# Computational notebook: a minibinder against a polyketide cyclase

Target, polyketide cyclase from Vitiosangium sp. (possibly one domain of it): MSFQTCPTDIFEASAEHIWELLTTPRLYEEWVDARLLNGPERPLVAGDRLILGAGPGHRLKVVFDVLRLVPKEEVVLDVRLPFGVANHEVLRITPLGPRRCRVTYN

Starting binder, 85 residues: QKSSGFTLGSIFIGHVLVIASNKPLPFIEIIKFKSEENAKGFKEMVESIVKNLNKKKYKASVEGFISKDKDGNYVLELYISIEKR

The predicted pose of the binder on its target:
Amino acid sequence: MSFQTCPTDIFEASAEHIWELLTTPRLYEEWVDARLLNGPERPLVAGDRLILGAGPGHRLKVVFDVLRLVPKEEVVLDVRLPFGVANHEVLRITPLGPRRCRVTYN
Amino acid sequence: QKSSGFTLGSIFIGHVLVIASNKPLPFIEIIKFKSEENAKGFKEMVESIVKNLNKKKYKASVEGFISKDKDGNYVLELYISIEKR
Repeated sequence: MSFQTCPTDIFEASAEHIWELLTTPRLYEEWVDARLLNGPERPLVAGDRLILGAGPGHRLKVVFDVLRLVPKEEVVLDVRLPFGVANHEVLRITPLGPRRCRVTYN
Repeated sequence: QKSSGFTLGSIFIGHVLVIASNKPLPFIEIIKFKSEENAKGFKEMVESIVKNLNKKKYKASVEGFISKDKDGNYVLELYISIEKR
């Protein structure tokens, strides 16, 4: 038996706000426990690569390759982690109102 | 819906959503490794990240279990919960 990743949730945040947080690497250290080690600080475009430092001392490297962006609607990433782990992440944002959206991923 | 991978990217994306919505984010990931060393290393890495989140404004937990399947793979099951304090 396996539990599902939470595939759909409704958030009291605009699609625009979620999009900004996800696609603006300069903001990451303010919101998540991850530091941008290499990559653009400007809003992402398809083809960008990010290297983030996570965990204690930001020493655990995570590599994001940005495959596809549909503004305010979709982020597609390939993510690589230590120990040979890789995953294809698809995140979709659906606006439900000016301060609400639905977010689904993978 | 089936997910066979848990990644730091999923934790990162979930962290953004917790900040934006103040909702807990429980999830379970199953990852297969050819080497027990890699399964144990990855489990310890996730435990370290989750422990670091608990030192901040999050209540987070993880339990991880490693077993061997019929094909000889080392299967790591991770049960993760993250919520804002």

Everything here, structures and rankings alike, comes from computed predictions of interface quality; no experiment stands behind any of it.

The site on the target is largely greasy, with acids around it. F11, L21, L22, W31, L60, F64, L81, F83, V85 and V103 offer nonpolar or aromatic surface, while D9, E12, E30, D33 and E89 bring negative charge. In the starting model, the binder's helix 1 places F12, I13, V16, L17 and I19 against this surface. F42, M45 and I49 on helix 2 cover L60, P82 and F83, among others. K23 forms a salt bridge with target D9, and N52 hydrogen-bonds to target D33. Each mutant below is compared with the current lead, which at first is this starting design.

## L to I at position 8, G to A at 9, G to A at 41, Y to N at 58

L8, in a loop ahead of helix 1, rests against target A54, V62 and L81. Its neighbor G9 grazes F64, G41 on helix 2 grazes F83, and Y58 on strand 2 lies at the edge of W31. All four are replaced together.

The mutant ranks worse, and the current lead stays. The prediction gives no reliable placement, so there are no new contacts to read. Losing the aromatic ring at 58 may matter, but the four replacements cannot be separated.

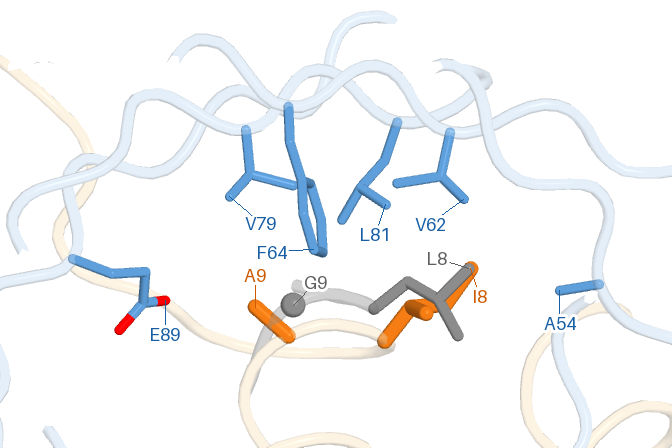
L to I at position 8 and G to A at position 9, with target residues A54, V62, F64 and L81; old side chains are gray, new ones orange and the target's residues blue. Throughout, dashed lines are the polar contacts of just the one model drawn; the text follows the consensus of the predictions, so the two can differ.

## E to D at position 29

E29 sits on strand 1 and has no steady contact with the target. The replacement keeps the negative charge and shortens the side chain.

The mutant ranks about level with the current lead, which is kept. D29 also stays clear of the target, although the binder's G5 gains a backbone hydrogen bond to Y105. A conservative change away from the interface probably has little to alter.

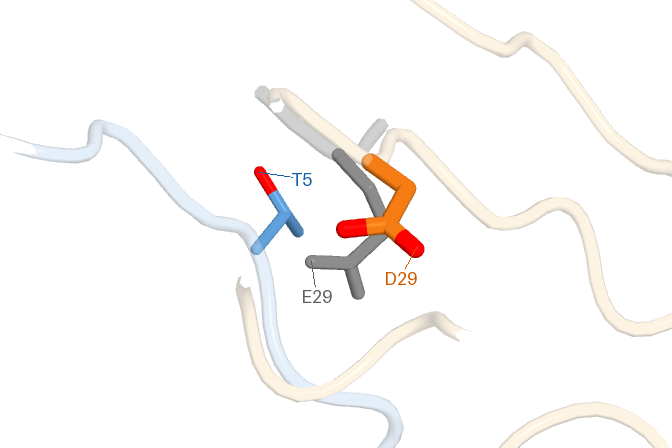
E to D at position 29, with target residue T5.

## L to F at position 8

Position 8 is tried again, this time alone. L8 still covers target A54, V62 and L81, and the replacement puts an aromatic ring there.

There is no real change in rank, and the current lead stays. F8 keeps all three neighbors and adds A34. The likely reason is that one nonpolar side chain has taken over from another.

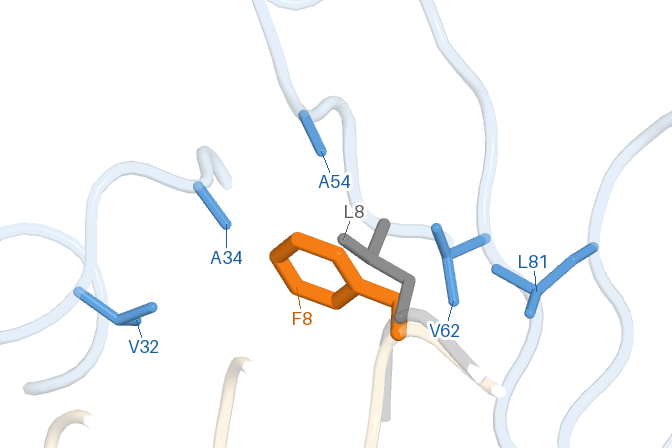
L to F at position 8, with target residues A34, A54, V62 and L81.

## K to E at position 2, G to P at 14, H to L at 15, V to L at 16

K2 in the opening loop and G14 on helix 1 have no steady target contact. Also on helix 1, H15 lies against target V32, and V16 against L21 and L22.

This mutant ranks about the same, so the current lead is not replaced. The binder shifts in the model: L16 now meets W31, L15 only skims D33, and P14 comes near Y105. L8 loses V62 and L81, and F12 loses Y28. Gains and losses may offset each other, but no single replacement can be judged.

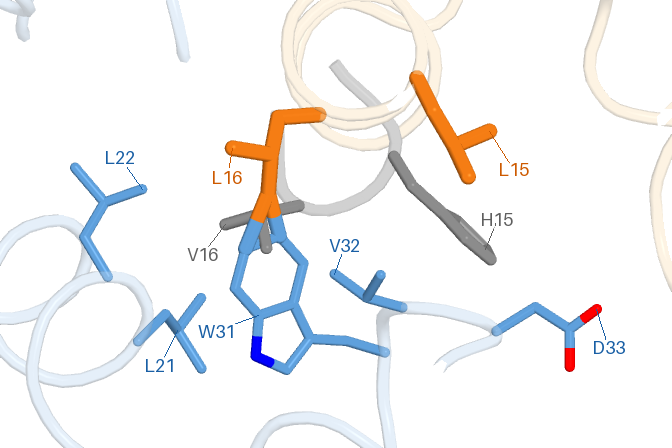
V to L at position 16 and H to L at position 15, with target residues L21, L22, W31, V32 and D33.

## L to E at position 17, I to V at 19, I to P at 28, Y to H at 79

L17 on helix 1 nestles among target F11, I18 and V103. I19, on the same helix, covers W31; I28 on strand 1 touches F3; Y79 on strand 3 has no steady contact.

The mutant ranks far worse, and the current lead stays. No dependable pose emerges. A charged E among nonpolar neighbors is a plausible problem, yet the other three replacements could share the blame.

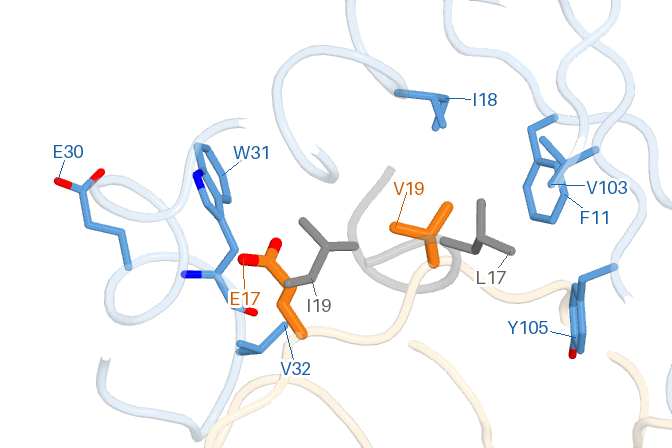
L to E at position 17 and I to V at position 19, laid onto the earlier design's pose, with target residues F11, I18, W31 and V103.

## K to R at position 23

K23, in the loop after helix 1, forms a salt bridge with target D9, hydrogen-bonds to the backbone of I10 and lies against F11. The replacement preserves the positive charge.

The ranking hardly moves, and the current lead is kept. R23 retains the hydrogen bond to I10's backbone, but the salt bridge and the F11 contact are gone, as is F12's contact with Y28. These contacts do not explain why the losses cost so little.

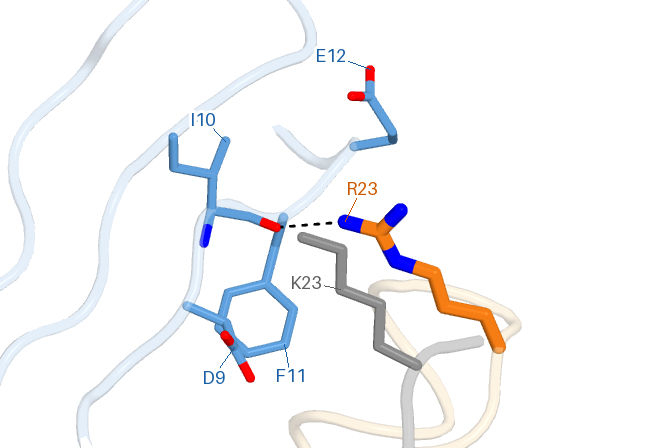
K to R at position 23, with target residues D9, I10 and F11.

## F to Y at position 33

F33 points from strand 1 toward target V85. The replacement keeps the ring and adds a hydroxyl group.

This mutant ranks far worse, leaving the current lead in place. The model no longer settles on a trustworthy pose. The added polar group may be poorly suited to nonpolar V85.

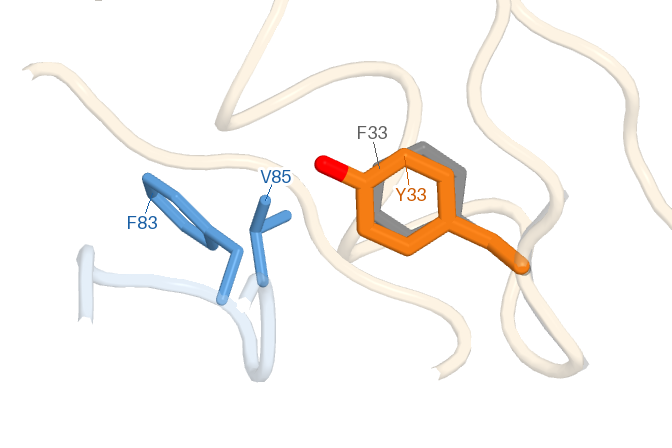
F to Y at position 33, laid onto the earlier design's pose, with target residues F83 and V85.

## A to L at position 20

A20 on helix 1 lightly meets target E12, A13, H17 and I18. The replacement is bigger and nonpolar.

In rank, the mutant is about equal to the current lead, which stays. L20 reaches F11, I18 and L21, while the whole binder shifts. The extra nonpolar contact may be offset by that movement.

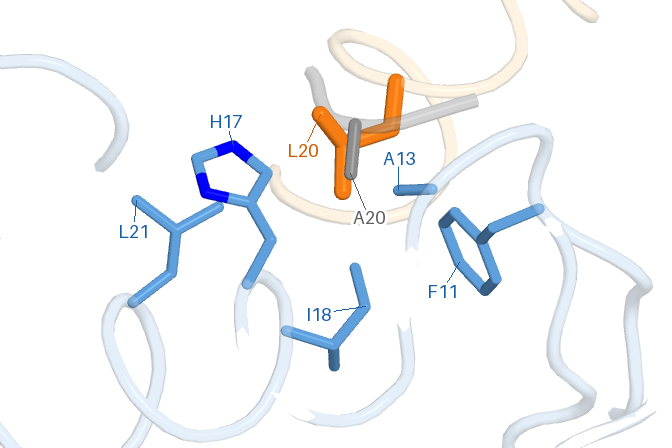
A to L at position 20, with target residues F11, I18 and L21.

## I to F at position 19

I19 on helix 1 covers target W31. Here it is replaced by an aromatic side chain.

The mutant ranks better and becomes the current lead. F19 keeps W31 and adds L21 and E30. Elsewhere, F12 gains L22 and L25 gains F11, while L8 gives up V62. The larger aromatic side chain probably suits the broad surface of W31.

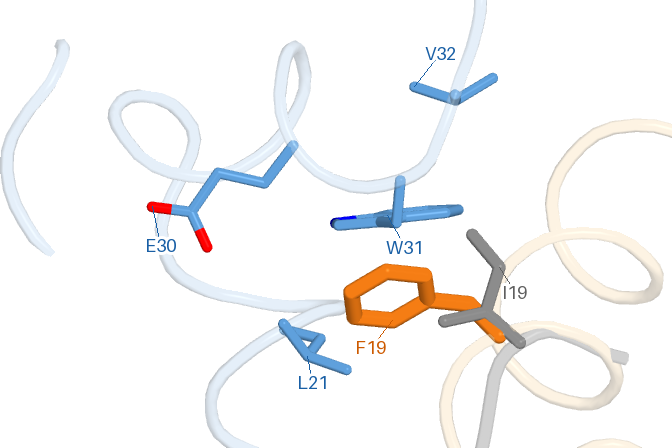
I to F at position 19, with target residues L21, E30 and W31.

## S to Q at position 10

S10, in the loop before helix 1, sits lightly beside target E89 and Y105. The replacement is longer but still polar and uncharged.

It ranks worse, so the current lead remains. Q10 has the same two light contacts, though the binder's pose shifts. The contacts themselves do not account for the drop; the extra length may be what disturbs the fit.

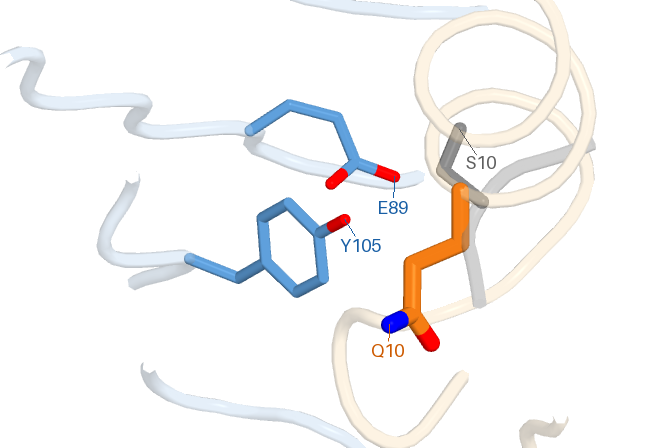
S to Q at position 10, with target residues E89 and Y105.

## S to Y at position 3, G to W at 41

S3 lies in the opening loop, away from the target. G41 on helix 2 just reaches target F83. Both become large aromatic residues.

The mutant ranks far worse, and the current lead is unchanged. The model offers no dependable pose. W is much bulkier than G and may crowd the surface near F83, but the change at position 3 is not ruled out.

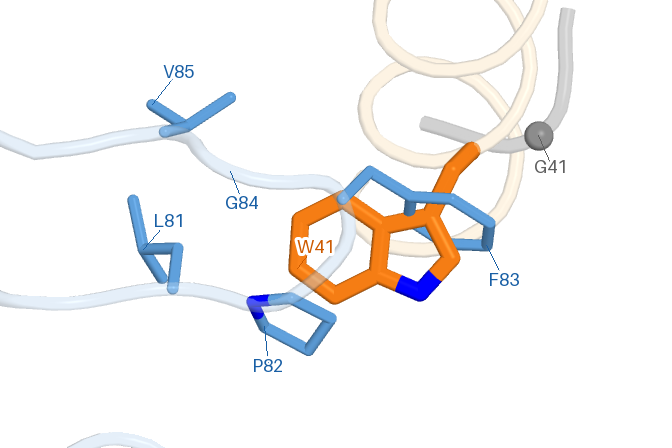
G to W at position 41, laid onto the earlier design's pose, with target residues L81, P82, F83 and V85.

## H to Q at position 15, P to D at 26

In the current lead, H15 on helix 1 lies against target W31. P26, on strand 1, has no steady contact with the target.

This mutant ranks far better and takes over as the current lead. Q15 keeps W31 and hydrogen-bonds to the backbone of D33. L53 gains contact with D33, including a backbone hydrogen bond, and K57 now meets E30. The polar Q side chain seems to suit this mixed patch, although D26, which still touches nothing on the target, may contribute too.

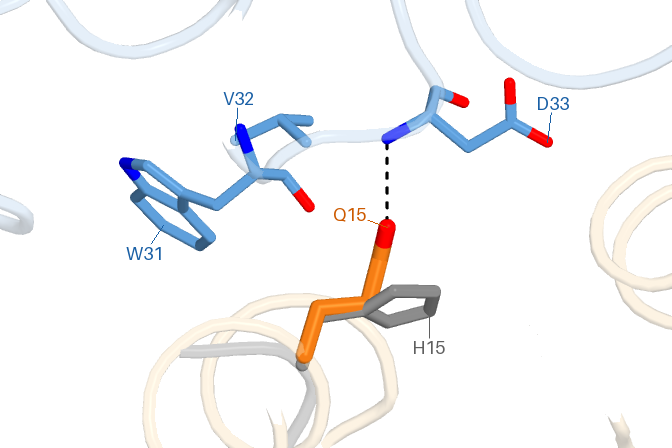
H to Q at position 15, with target residues W31 and D33.

## S to G at position 3, L to S at 8, L to Q at 78, R to K at 85

By now L8 has only light contact with target P7 and Y105. S3, L78 on strand 3 and R85 at the chain's end have no steady target contact.

The mutant ranks better and becomes the current lead. S8 holds the same light contacts, and the other three positions still stand clear. F6 gains P7, while F12 loses Y28. The contacts explain little of the improvement, and the credit cannot be divided among the four replacements.

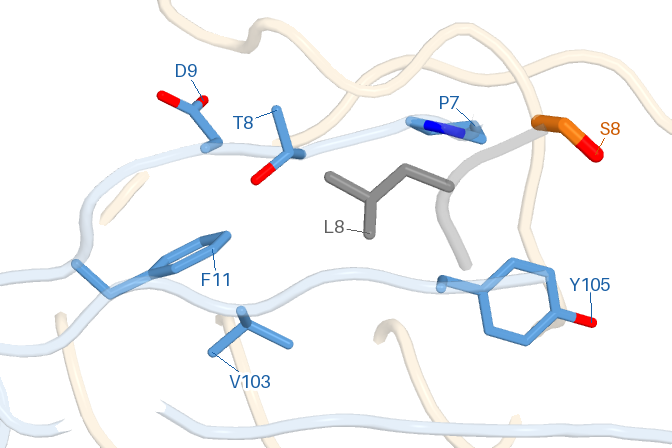
L to S at position 8, with target residues P7 and Y105.

## F to Y at position 6, G to A at 64

F6, in the loop before helix 1, lies among target P7, T8, D9, V103 and Y105. G64 on strand 2 does not touch the target.

The ranking is essentially unchanged, so the current lead stays. Y6 leaves its old neighbors for slight contact with Q4 and T5, and V16 loses L22. K57 gains a hydrogen bond to the backbone of E29, which may offset part of the loss.

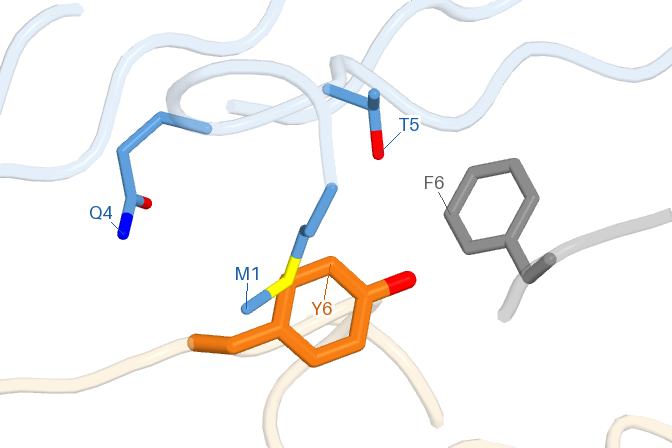
F to Y at position 6, with the old binder laid onto the new pose and target residues Q4 and T5.

## F to Y at position 12, L to E at 53

F12, at the heart of helix 1's contact surface, meets target L22, W31, V32, L52 and F64. L53 on helix 2 touches D33 and hydrogen-bonds to it through its backbone.

Together the replacements rank far worse, and the current lead is kept. The pose shifts. Y12 retains only V32 and L52, while E53 keeps the backbone bond but brings a second negative charge close to D33. That repulsion is a likely cost, but the loss around position 12 could weigh as much.

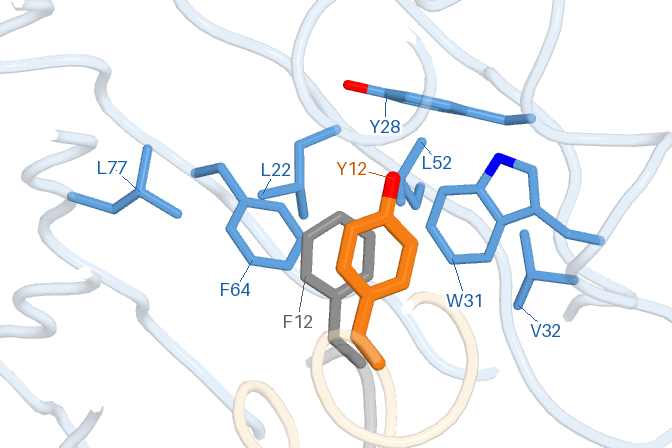
F to Y at position 12, with target residues L22, W31, V32, L52 and F64.

## S to I at position 21

S21, near the end of helix 1, rests on target F11. The replacement is bulkier and nonpolar.

Alone, it ranks far worse, and the current lead stands. I21 keeps F11 and adds E12, yet the binder moves: F6 loses P7, and F12 loses L22 and W31. The added bulk probably pushes better-placed side chains away.

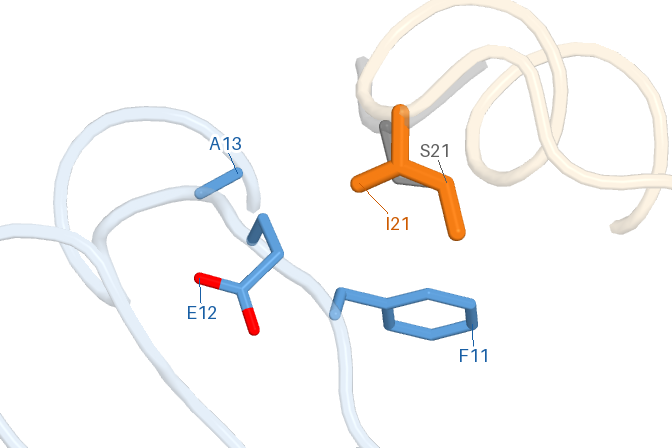
S to I at position 21, with target residues F11 and E12.

## The final design

The best design carries G3, S8, Q15, F19, D26, Q78 and K85, and ranks far better than the starting binder in the predictions.

Final binder: QKGSGFTSGSIFIGQVLVFASNKPLDFIEIIKFKSEENAKGFKEMVESIVKNLNKKKYKASVEGFISKDKDGNYVLEQYISIEKK

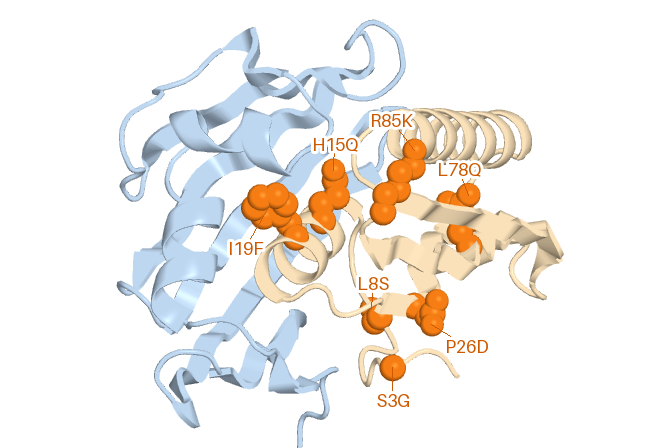
The whole final complex, with the target in pale blue, the binder in pale orange, and the side chains that differ from the start as orange spheres.

## What this target wants from a binder

The predictions favor a helix with a nonpolar face set against L21, L22, W31 and F64. The clearest single lesson is at position 19, where F outranks I beside W31. F12 and L17 are central to the same face; polar or charged versions fall far behind, though only alongside other replacements. At position 15, Q is favored for its contact with W31 and its hydrogen bond to D33's backbone, with the reservation that D26 arrived with it.

Next to V85, F33 should stay fully nonpolar, since Y alone ranks far worse. Near F11, position 21 should stay small: S works where I fails in the model, although neighboring position 20 accepts either A or L. Position 10 also favors S over the longer Q. G41, close to F83, looks best left alone, as both mutants that enlarge it rank lower, each with other changes present.

The acids on the target call for positive or neutral partners. K23 can pair with D9, and R performs about equally there. Near D33, an acid at position 53 is best avoided, though that evidence is tied to the change at position 12. On helix 2, F42, M45 and I49 supply nonpolar cover for L60, P82 and F83, and N52 hydrogen-bonds to D33; none of these four has been varied, so their importance is inferred from contacts alone.

More contact is not enough by itself. L20 and I21 both gain neighbors without improving the rank, so a new side chain should also leave the rest of the interface in place.